User: How does a nanobody grip a site that mixes exposed hydrophobic side chains with charged loops? The target is a molybdopterin synthase sulfur carrier subunit from Bacillaceae.

Target: MIKILYFASMRDLTGKAEENIERMEWSVRELLQWAEETYPNFEKHSVLVAINEEYVTEDEKIRDGDVVVFIPPVSGG

Starting nanobody: QVQLQESGGGLVQAGGSLRLSCAASGSIFNKGLMGWYRQAPGKEREFVAGISRRGSTLYADSVKGRFTISRDNAKNTVYLQMNSLKPEDTAVYYCAVIKISYGGDDDDGGSLYTYWGQGTQVTVSS

Modelled complex:
């Protein structure tokens, strides 16, 4: 099971603070595609992905127990 | 107190190179996800490159193969080497450190806190 945490504009966009997904073995690319298909205003090319506080590429595999964070484009200030 | 300070910006012709530097205070250097963002006039600030505590790197597609992020822990400094510059790279470049704080059980989870530098202008002429 994978946990996704939503912060800042990601919370507004999804309406959630977190989400659990039972899709272990996804690549980051597949996760981003799922999010874009699930949330109409999600723009997969505008967010960064961190897994367990590490930057990851789209080819990285997601494993059981990972904590995924979408880092939104900057909107503060 | 200034916690992040960029330098190395300037005017350069297309095809040229610049190296940006970001001096960080010891209290925030390598305490989260470090990186570079940029903002062109009339546009939203966008991610350029990032480096994690363990040294993993990530690049925006528009800069892959041209820009390299690195760091020097002895100087508390993060670098962005920019090669093969294009007019589209013209922007104010900001250094950032992103900290993720995980909250308690009954709060709104946690917070994502970003420290920003003041920015350095990069202008690429055609």
């Amino acid at each position: 099971m994978i946990k996704i945490l939503y912060f800042a504009s990601m919370r507004d966009l999804t309406g959630k603070a977190e989400e659990n997904i039972e899709r272990m073995e996804w690549s980051v690319r597949e996760l981003l595609q799922w999010a874009e298909e699930t949330y109409p205003n999600f723009e997969k090319h505008s967010v960064l992905v961190a897994i367990n506080e590490e930057y990851v590429t789209e080819d990285e595999k997601i494993r059981d127990g990972d904590v995924v964070v979408f880092i939104p484009p900057v909107s503060g200030g | 107190q200034v916690q992040l300070q960029e330098s190395g910006g300037g005017l350069v012709q297309a095809g040229g190179s610049l190296r940006l530097s970001c001096a960080a205070s010891g209290s925030i250097f390598n305490k989260g996800l470090m990186g570079w963002y940029r903002q062109a006039p009339g546009k939203e600030r966008e991610f350029v490159a990032g480096i994690s505590r363990r040294g993993s790197t990530l690049y925006a597609d528009s800069v892959k193969g041209r820009f390299t992020i690195s760091r020097d822990n002895a100087k508390n400094t993060v670098y962005l080497q920019m090669n093969s510059l294009k007019p589209e790279d013209t922007a104010v470049y900001y250094c950032a450190v992103i900290k993720i704080s995980y909250g308690g059980d009954d709060d709104d989870g946690g917070s994502l806190y970003t420290y920003w530098g003041q920015g350095t202008q990069v202008t690429v002429s055609s």

Advisor: It has to cover the greasy surface without stranding nearby charges. Here CDR3 lies against target F7, I71 and R11, CDR1 and CDR2 face the acidic loop around target E54 and Y55, and the framework covers target L48 and V74. Numbering is sequential along each chain.

All structures and binding outcomes here are computed from models, not measured. Each round's swaps are made in the parent, the best nanobody so far, which only an improved variant replaces.

User: Would S52L/G110E hurt the predicted grip?

Advisor: Yes, it would weaken it greatly, and no reliable pose emerges. Binder S52 in CDR2 hydrogen-bonds to target E54, which leucine's side chain cannot do. Binder G110 in CDR3 grazes target F7 and R11. Crowding at either position is plausible.

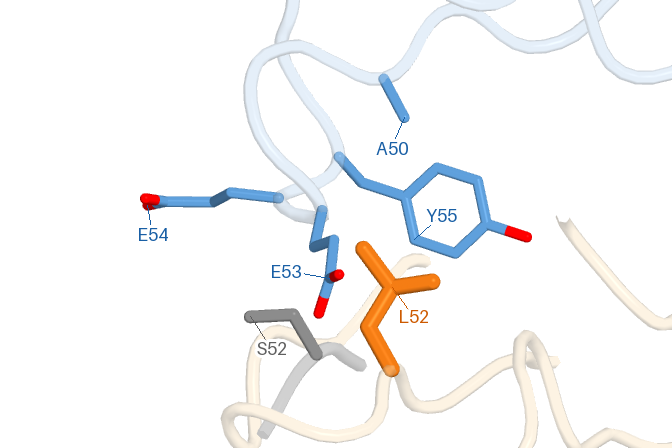
S52L near target A50, E53, E54 and Y55, with the old side chain gray, the new orange and target residues blue. Here and below, any dashes link polar atoms that lie close in one sampled model; the description keeps to bonds found in a majority of the models.

User: Is S52G/T114R a predicted gain in affinity?

Advisor: Yes, modelled affinity improves, and this becomes the parent. Binder 52 gives up its hydrogen bond, but binder S56 adds a backbone bond and packing with target E54, perhaps because the loop has more room. In CDR3, previously idle position 114 now bonds to the backbone of target P72. Either swap could be responsible.

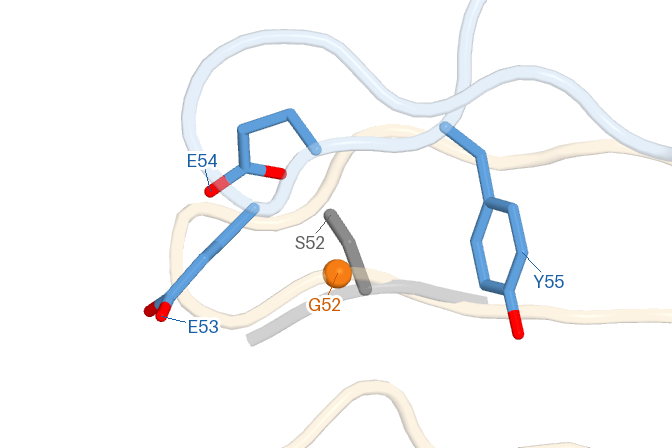
S52G beside target E53, E54 and Y55.

User: Is L33W/G110V expected to bind worse than the parent?

Advisor: Yes, it is predicted to be far worse, with no dependable pose. Binder L33 in CDR1 nestles against target E53, E54 and Y55, while G110's backbone bonds to target R11. Added bulk may disrupt either fit.

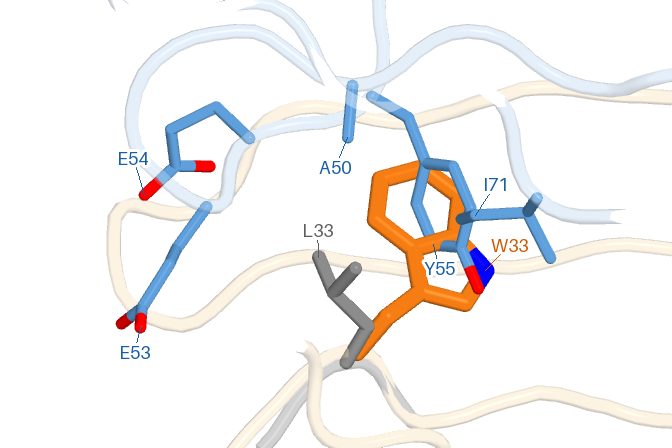
L33W laid onto the parent's pose, with target A50, E53, E54, Y55 and I71.

User: If we make R53I/S111H, do we lose predicted affinity?

Advisor: No, it is kept in the model, and the parent stays. Binder 53 in CDR2 trades a salt bridge to target E53 and a backbone bond to target E54 for packing against E53, so that bridge seems dispensable. Binder 111 only brushes target F7 either way.

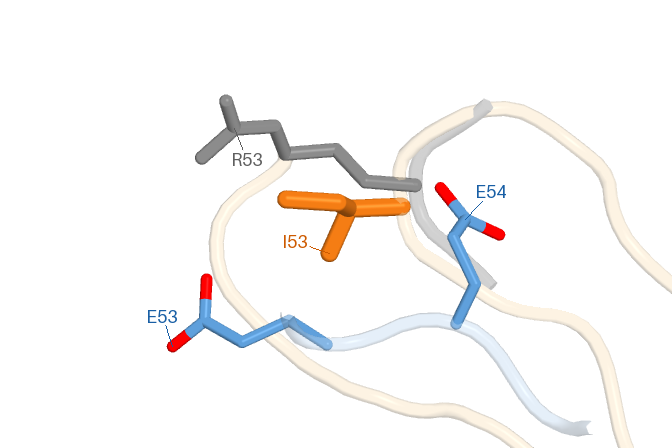
R53I beside target E53 and E54.

User: Would M34L/S111L loosen the modelled grip?

Advisor: No, predicted binding holds steady, so neither swap is kept. Before and after, binder 34 in CDR1 merely skims target Y55, and binder 111 skims target F7.

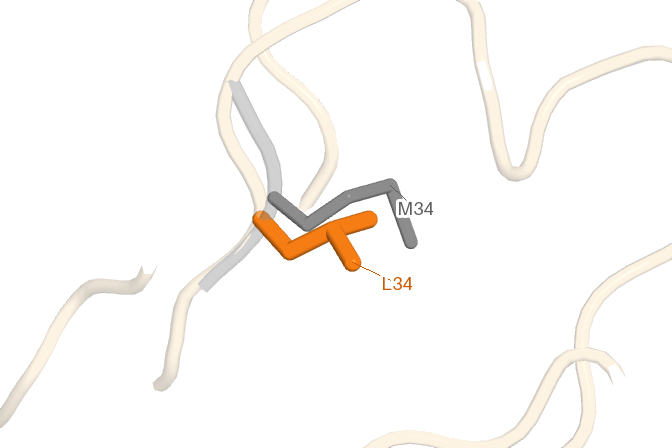
M34L, with no target residue close enough to draw.

User: Does S56G/G109P raise computed affinity?

Advisor: Yes, predicted affinity rises, giving a new parent. Binder 56 loses serine's contacts with target E54 and Y55 but keeps its backbone bond to E54. In CDR3, P109 packs against target R11 and bonds to it through the backbone, while binder D108 loses such a bond. Proline may steady the loop, though its contribution isn't isolated.

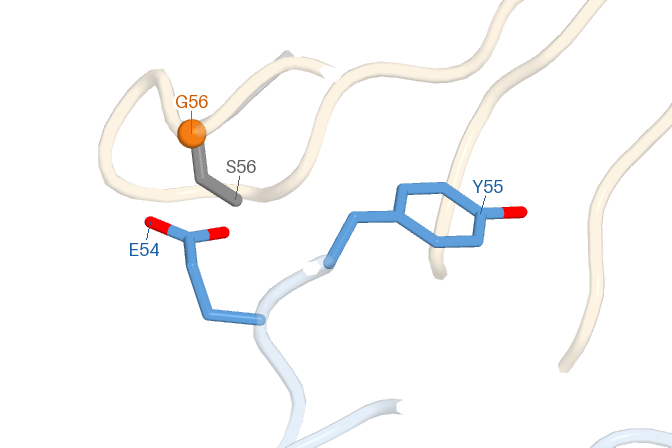
S56G beside target E54 and Y55.

User: Is G55D/G56F/L58F/L112T a poorer binder in the model?

Advisor: Yes, much poorer in the prediction, with no convincing pose. Binder G55 and G56 bond to target E54 through their backbones, so aspartate could bring charge repulsion. Binder L58 in CDR2 rests on target L48, Y55 and T57, and L112 in CDR3 covers target F7 and I71. Four swaps leave the cause open.

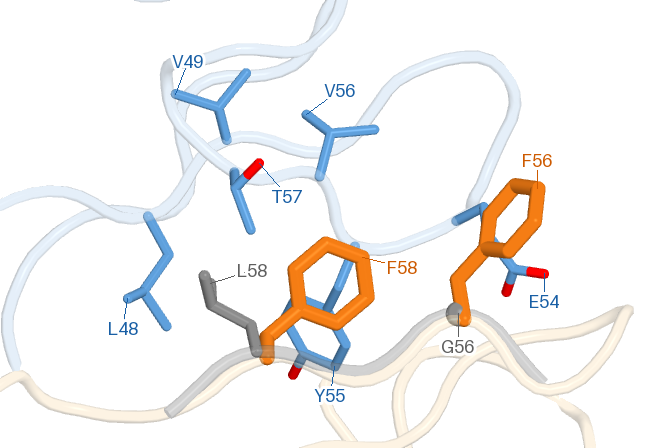
L58F and G56F laid onto the parent's pose, with target L48, V49, E54, Y55, V56 and T57.

User: With G56R/Y102F, do we give up predicted affinity?

Advisor: Yes, computed affinity falls. Binder R56 adds packing on target E54 and a salt bridge to target E60. In CDR3, however, F102 keeps target L5 but loses tyrosine's packing and hydrogen bond with target E53. The missing hydroxyl may be the cost, although binder R54 and L58 also lose contacts.

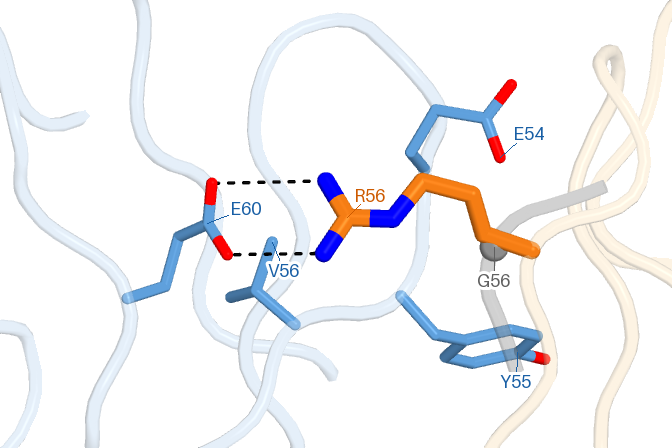
G56R among target E54, Y55, V56 and E60.

User: Would I51W/R53S/T57S/P109Y hurt predicted binding?

Advisor: Yes, it would weaken in the model. Binder 51 and 57 in CDR2 have little contact to lose, and 53 keeps its backbone bond to target E54. Binder Y109 packs against target A17 instead of R11, and neighboring G110 loses its bond to R11. Binder R54 also sheds contacts, so either loop may be responsible.

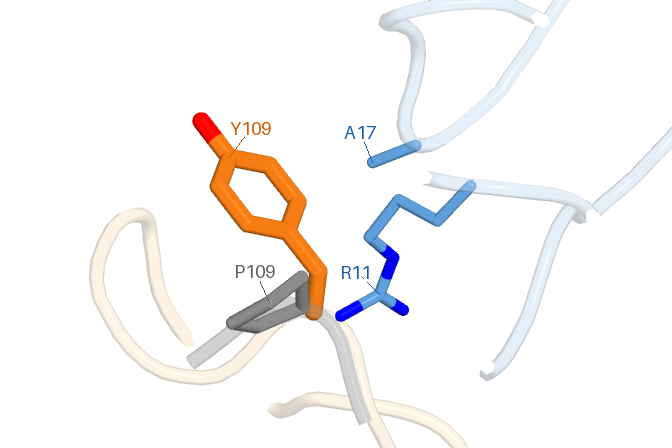
P109Y near target R11 and A17.

User: Is L33Y/G50M/P109D/L112I expected to gain affinity?

Advisor: No, predicted affinity drops sharply, and the pose is unresolved. Binder 33 and 50 both grow beside target Y55, where space may be short. The other swaps replace the proline lying on target R11 and reshape the side chain covering target F7 and I71.

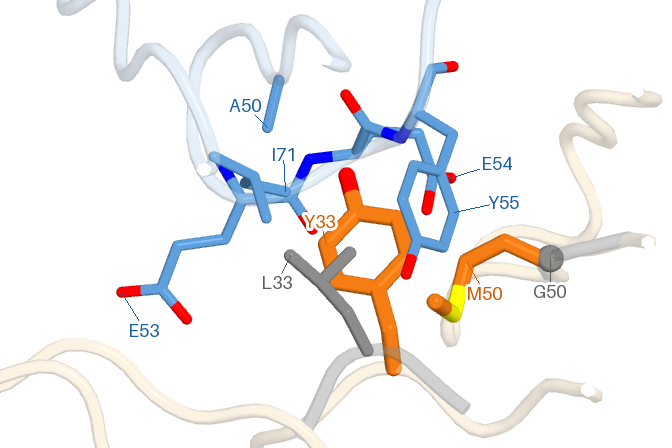
L33Y and G50M laid onto the parent's pose, with target A50, E53, E54, Y55 and I71.

User: Does S111L/L112E fall behind the parent in predicted binding?

Advisor: Yes, it is modelled as worse. Binder E112 still meets target F7 but loses I71, and binder P109 and G110 loosen on target R11. Since S111L was tolerated earlier, the likelier cause is a carboxylate placed on a hydrophobic patch.

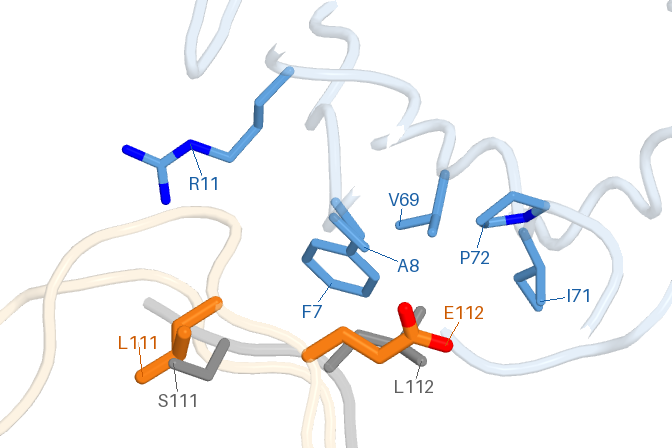
L112E and S111L near target F7, A8, R11, V69, I71 and P72.

User: If we make L33S/G52R, does computed affinity suffer?

Advisor: Yes, the predicted loss is large, and no trustworthy pose appears. Serine at binder 33 offers little surface to target Y55. Arginine at binder 52 suits the acidic loop's charge, but may not fit where glycine sits.

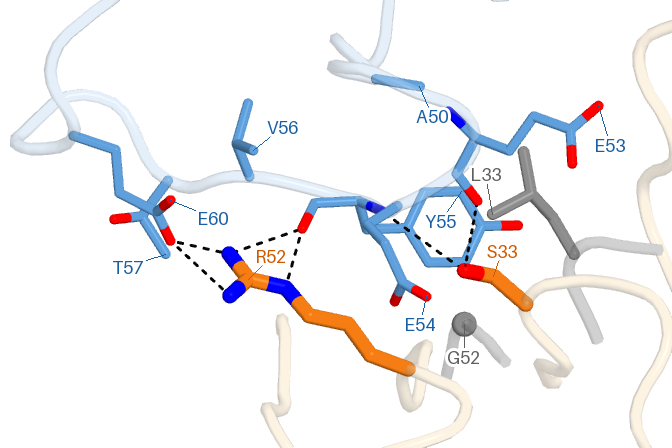
L33S and G52R near target A50, E53, E54, Y55, V56, T57 and E60.

User: Would R54G/L58W weaken the modelled hold?

Advisor: Yes, predicted binding weakens greatly. Binder 54 in CDR2 loses its salt bridge and packing with target E54, plus a hydrogen bond to target N52's backbone. Binder W58 keeps target L48 and Y55 but loses T57. Removing a well-paired charge is probably costly, though tryptophan may contribute.

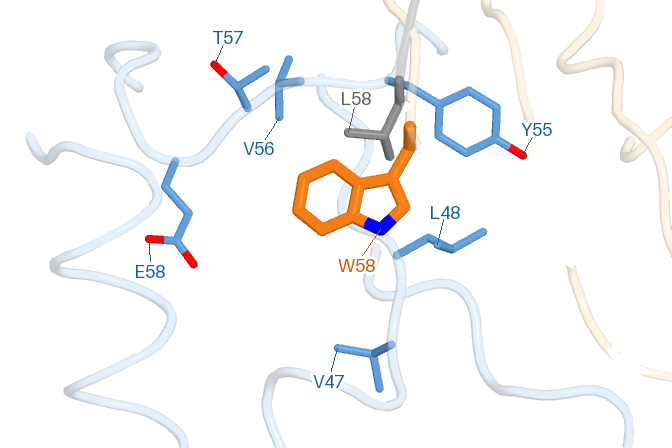
L58W among target V47, L48, Y55, V56, T57 and E58.

User: Does L58W/Y102Q improve predicted affinity?

Advisor: No, it falls steeply in the model. Binder W58 adds contact with target V56, but Q102 loses target E53, and binder R54 loosens on target N52 and E54. Both tryptophan variants fare badly, hinting that leucine fits better, although neither isolates it.

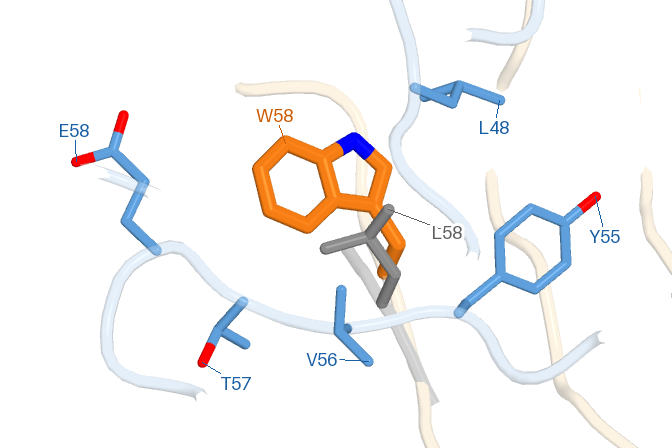
L58W beside target L48, Y55, V56, T57 and E58.

User: Is L33N/S111F expected to be a worse binder?

Advisor: Yes, far worse by prediction. Binder N33 bonds to target E53's backbone and keeps Y55, but stops packing against E53 and E54. Binder Y102 and G110 lose their bonds to target E53 and R11. F111 only grazes target F7, so position 33 is the stronger suspect.

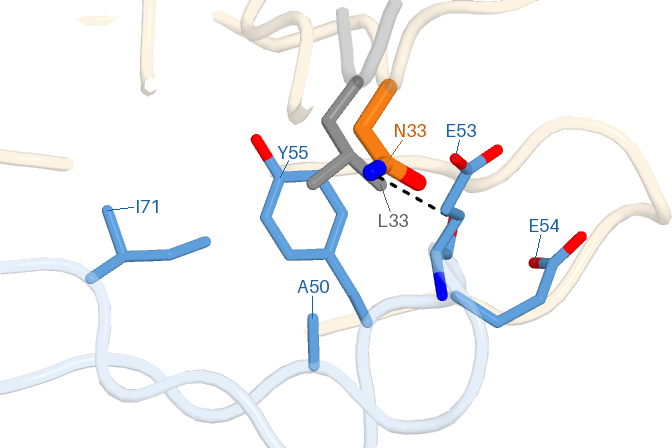
L33N near target A50, E53, E54, Y55 and I71.

User: Do we lose modelled affinity with L33V/Y102N?

Advisor: Yes, the predicted drop is large. The shorter binder V33 keeps target E53 and Y55 but misses E54. Binder N102 loses target E53 and scarcely reaches L5. A restored salt bridge between binder R53 and target E53 evidently doesn't compensate.

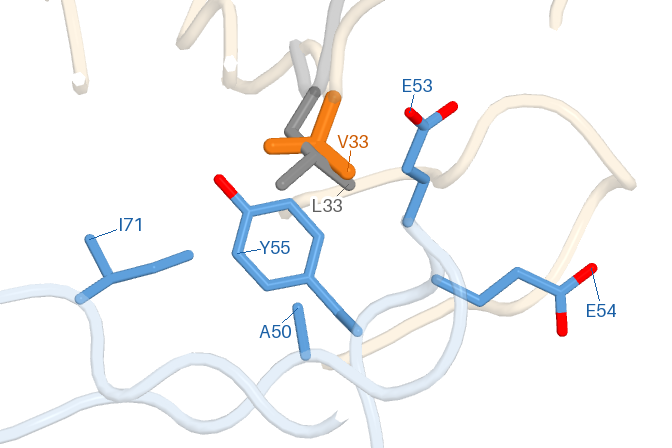
L33V near target A50, E53, E54, Y55 and I71.

User: Would G50Y/G52A/G55Y/L112N hurt the computed grip?

Advisor: Yes, predicted binding is much weaker, without a credible pose. Three binder glycines facing target E54 or Y55 gain side chains, possibly crowding CDR2. Binder 112 also turns polar over target F7 and I71.

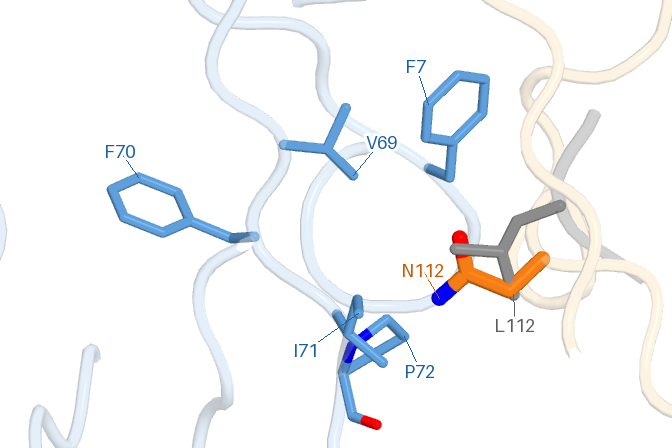
L112N laid onto the parent's pose, with target F7, V69, F70, I71 and P72.

User: Is F29L/G32N/M34V/G56R a predicted gain in affinity?

Advisor: Yes, modelled affinity improves, and all four swaps are kept. Binder V34 gains a backbone bond to target Y55, while R56 adds packing on target E54 and a salt bridge to E60. Binder 29 and 32 in CDR1 make no lasting contact, so contacts don't explain any role they have. G56R lost ground alongside Y102F, which suggests tyrosine matters, but these swaps share the credit.

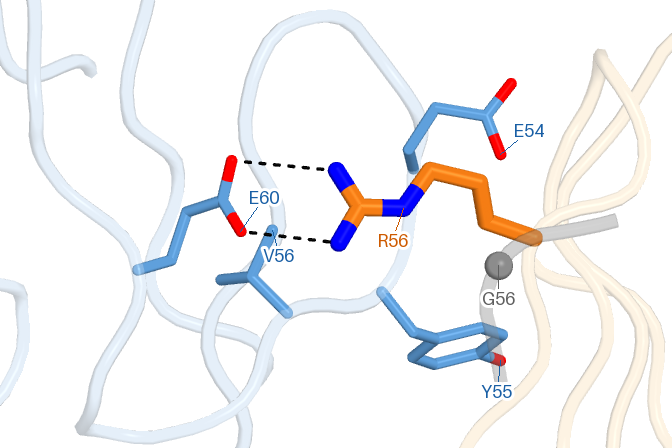
G56R among target E54, Y55, V56 and E60.

User: Which design comes out best overall?

Advisor: The one carrying F29L/G32N/M34V/S52G/S56R/G109P/T114R. It is predicted to bind far better than the start, with moderate confidence in its interface.

Final nanobody: QVQLQESGGGLVQAGGSLRLSCAASGSILNKNLVGWYRQAPGKEREFVAGIGRRGRTLYADSVKGRFTISRDNAKNTVYLQMNSLKPEDTAVYYCAVIKISYGGDDDDPGSLYRYWGQGTQVTVSS

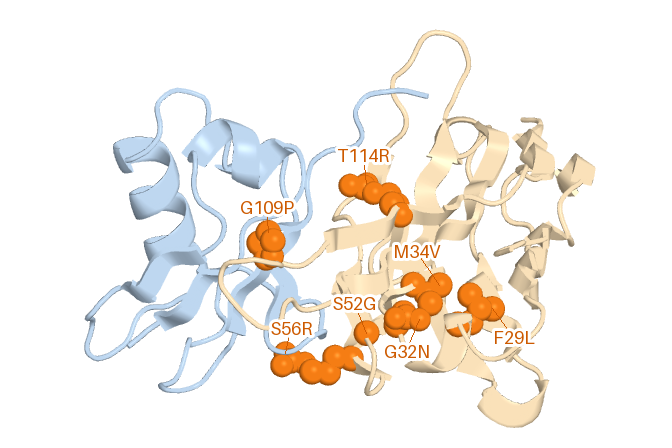
The final complex, target pale blue and binder pale orange, with side chains changed from the start as orange spheres.

User: What does this target want from a binder?

Advisor: The predictions favor positive charge and backbone hydrogen bonds along its acidic loop, with binder R54 on target E54, R56 reaching target E60, and V34 bonding to target Y55. They favor leucine at binder 33 and 58 against Y55, and tyrosine at 102, whose ring and hydroxyl can serve target L5 and E53.

On the hydrophobic side, the preferred design has binder I98, I100 and L112 covering target F7, V69, I71 and P72. Binder P109 and G110 hold target R11, and R114 bonds to P72's backbone. Framework Y37, R45 and W116 meet target V74, and F47 meets target L48, though these go untested.

Binder 53 and 111 look comparatively forgiving. With the caution that swaps always come in groups, the predictions argue against bulk at binder 50, 52, 55 and 110, polar or charged residues at 112, and replacing L33, R54, L58 or Y102.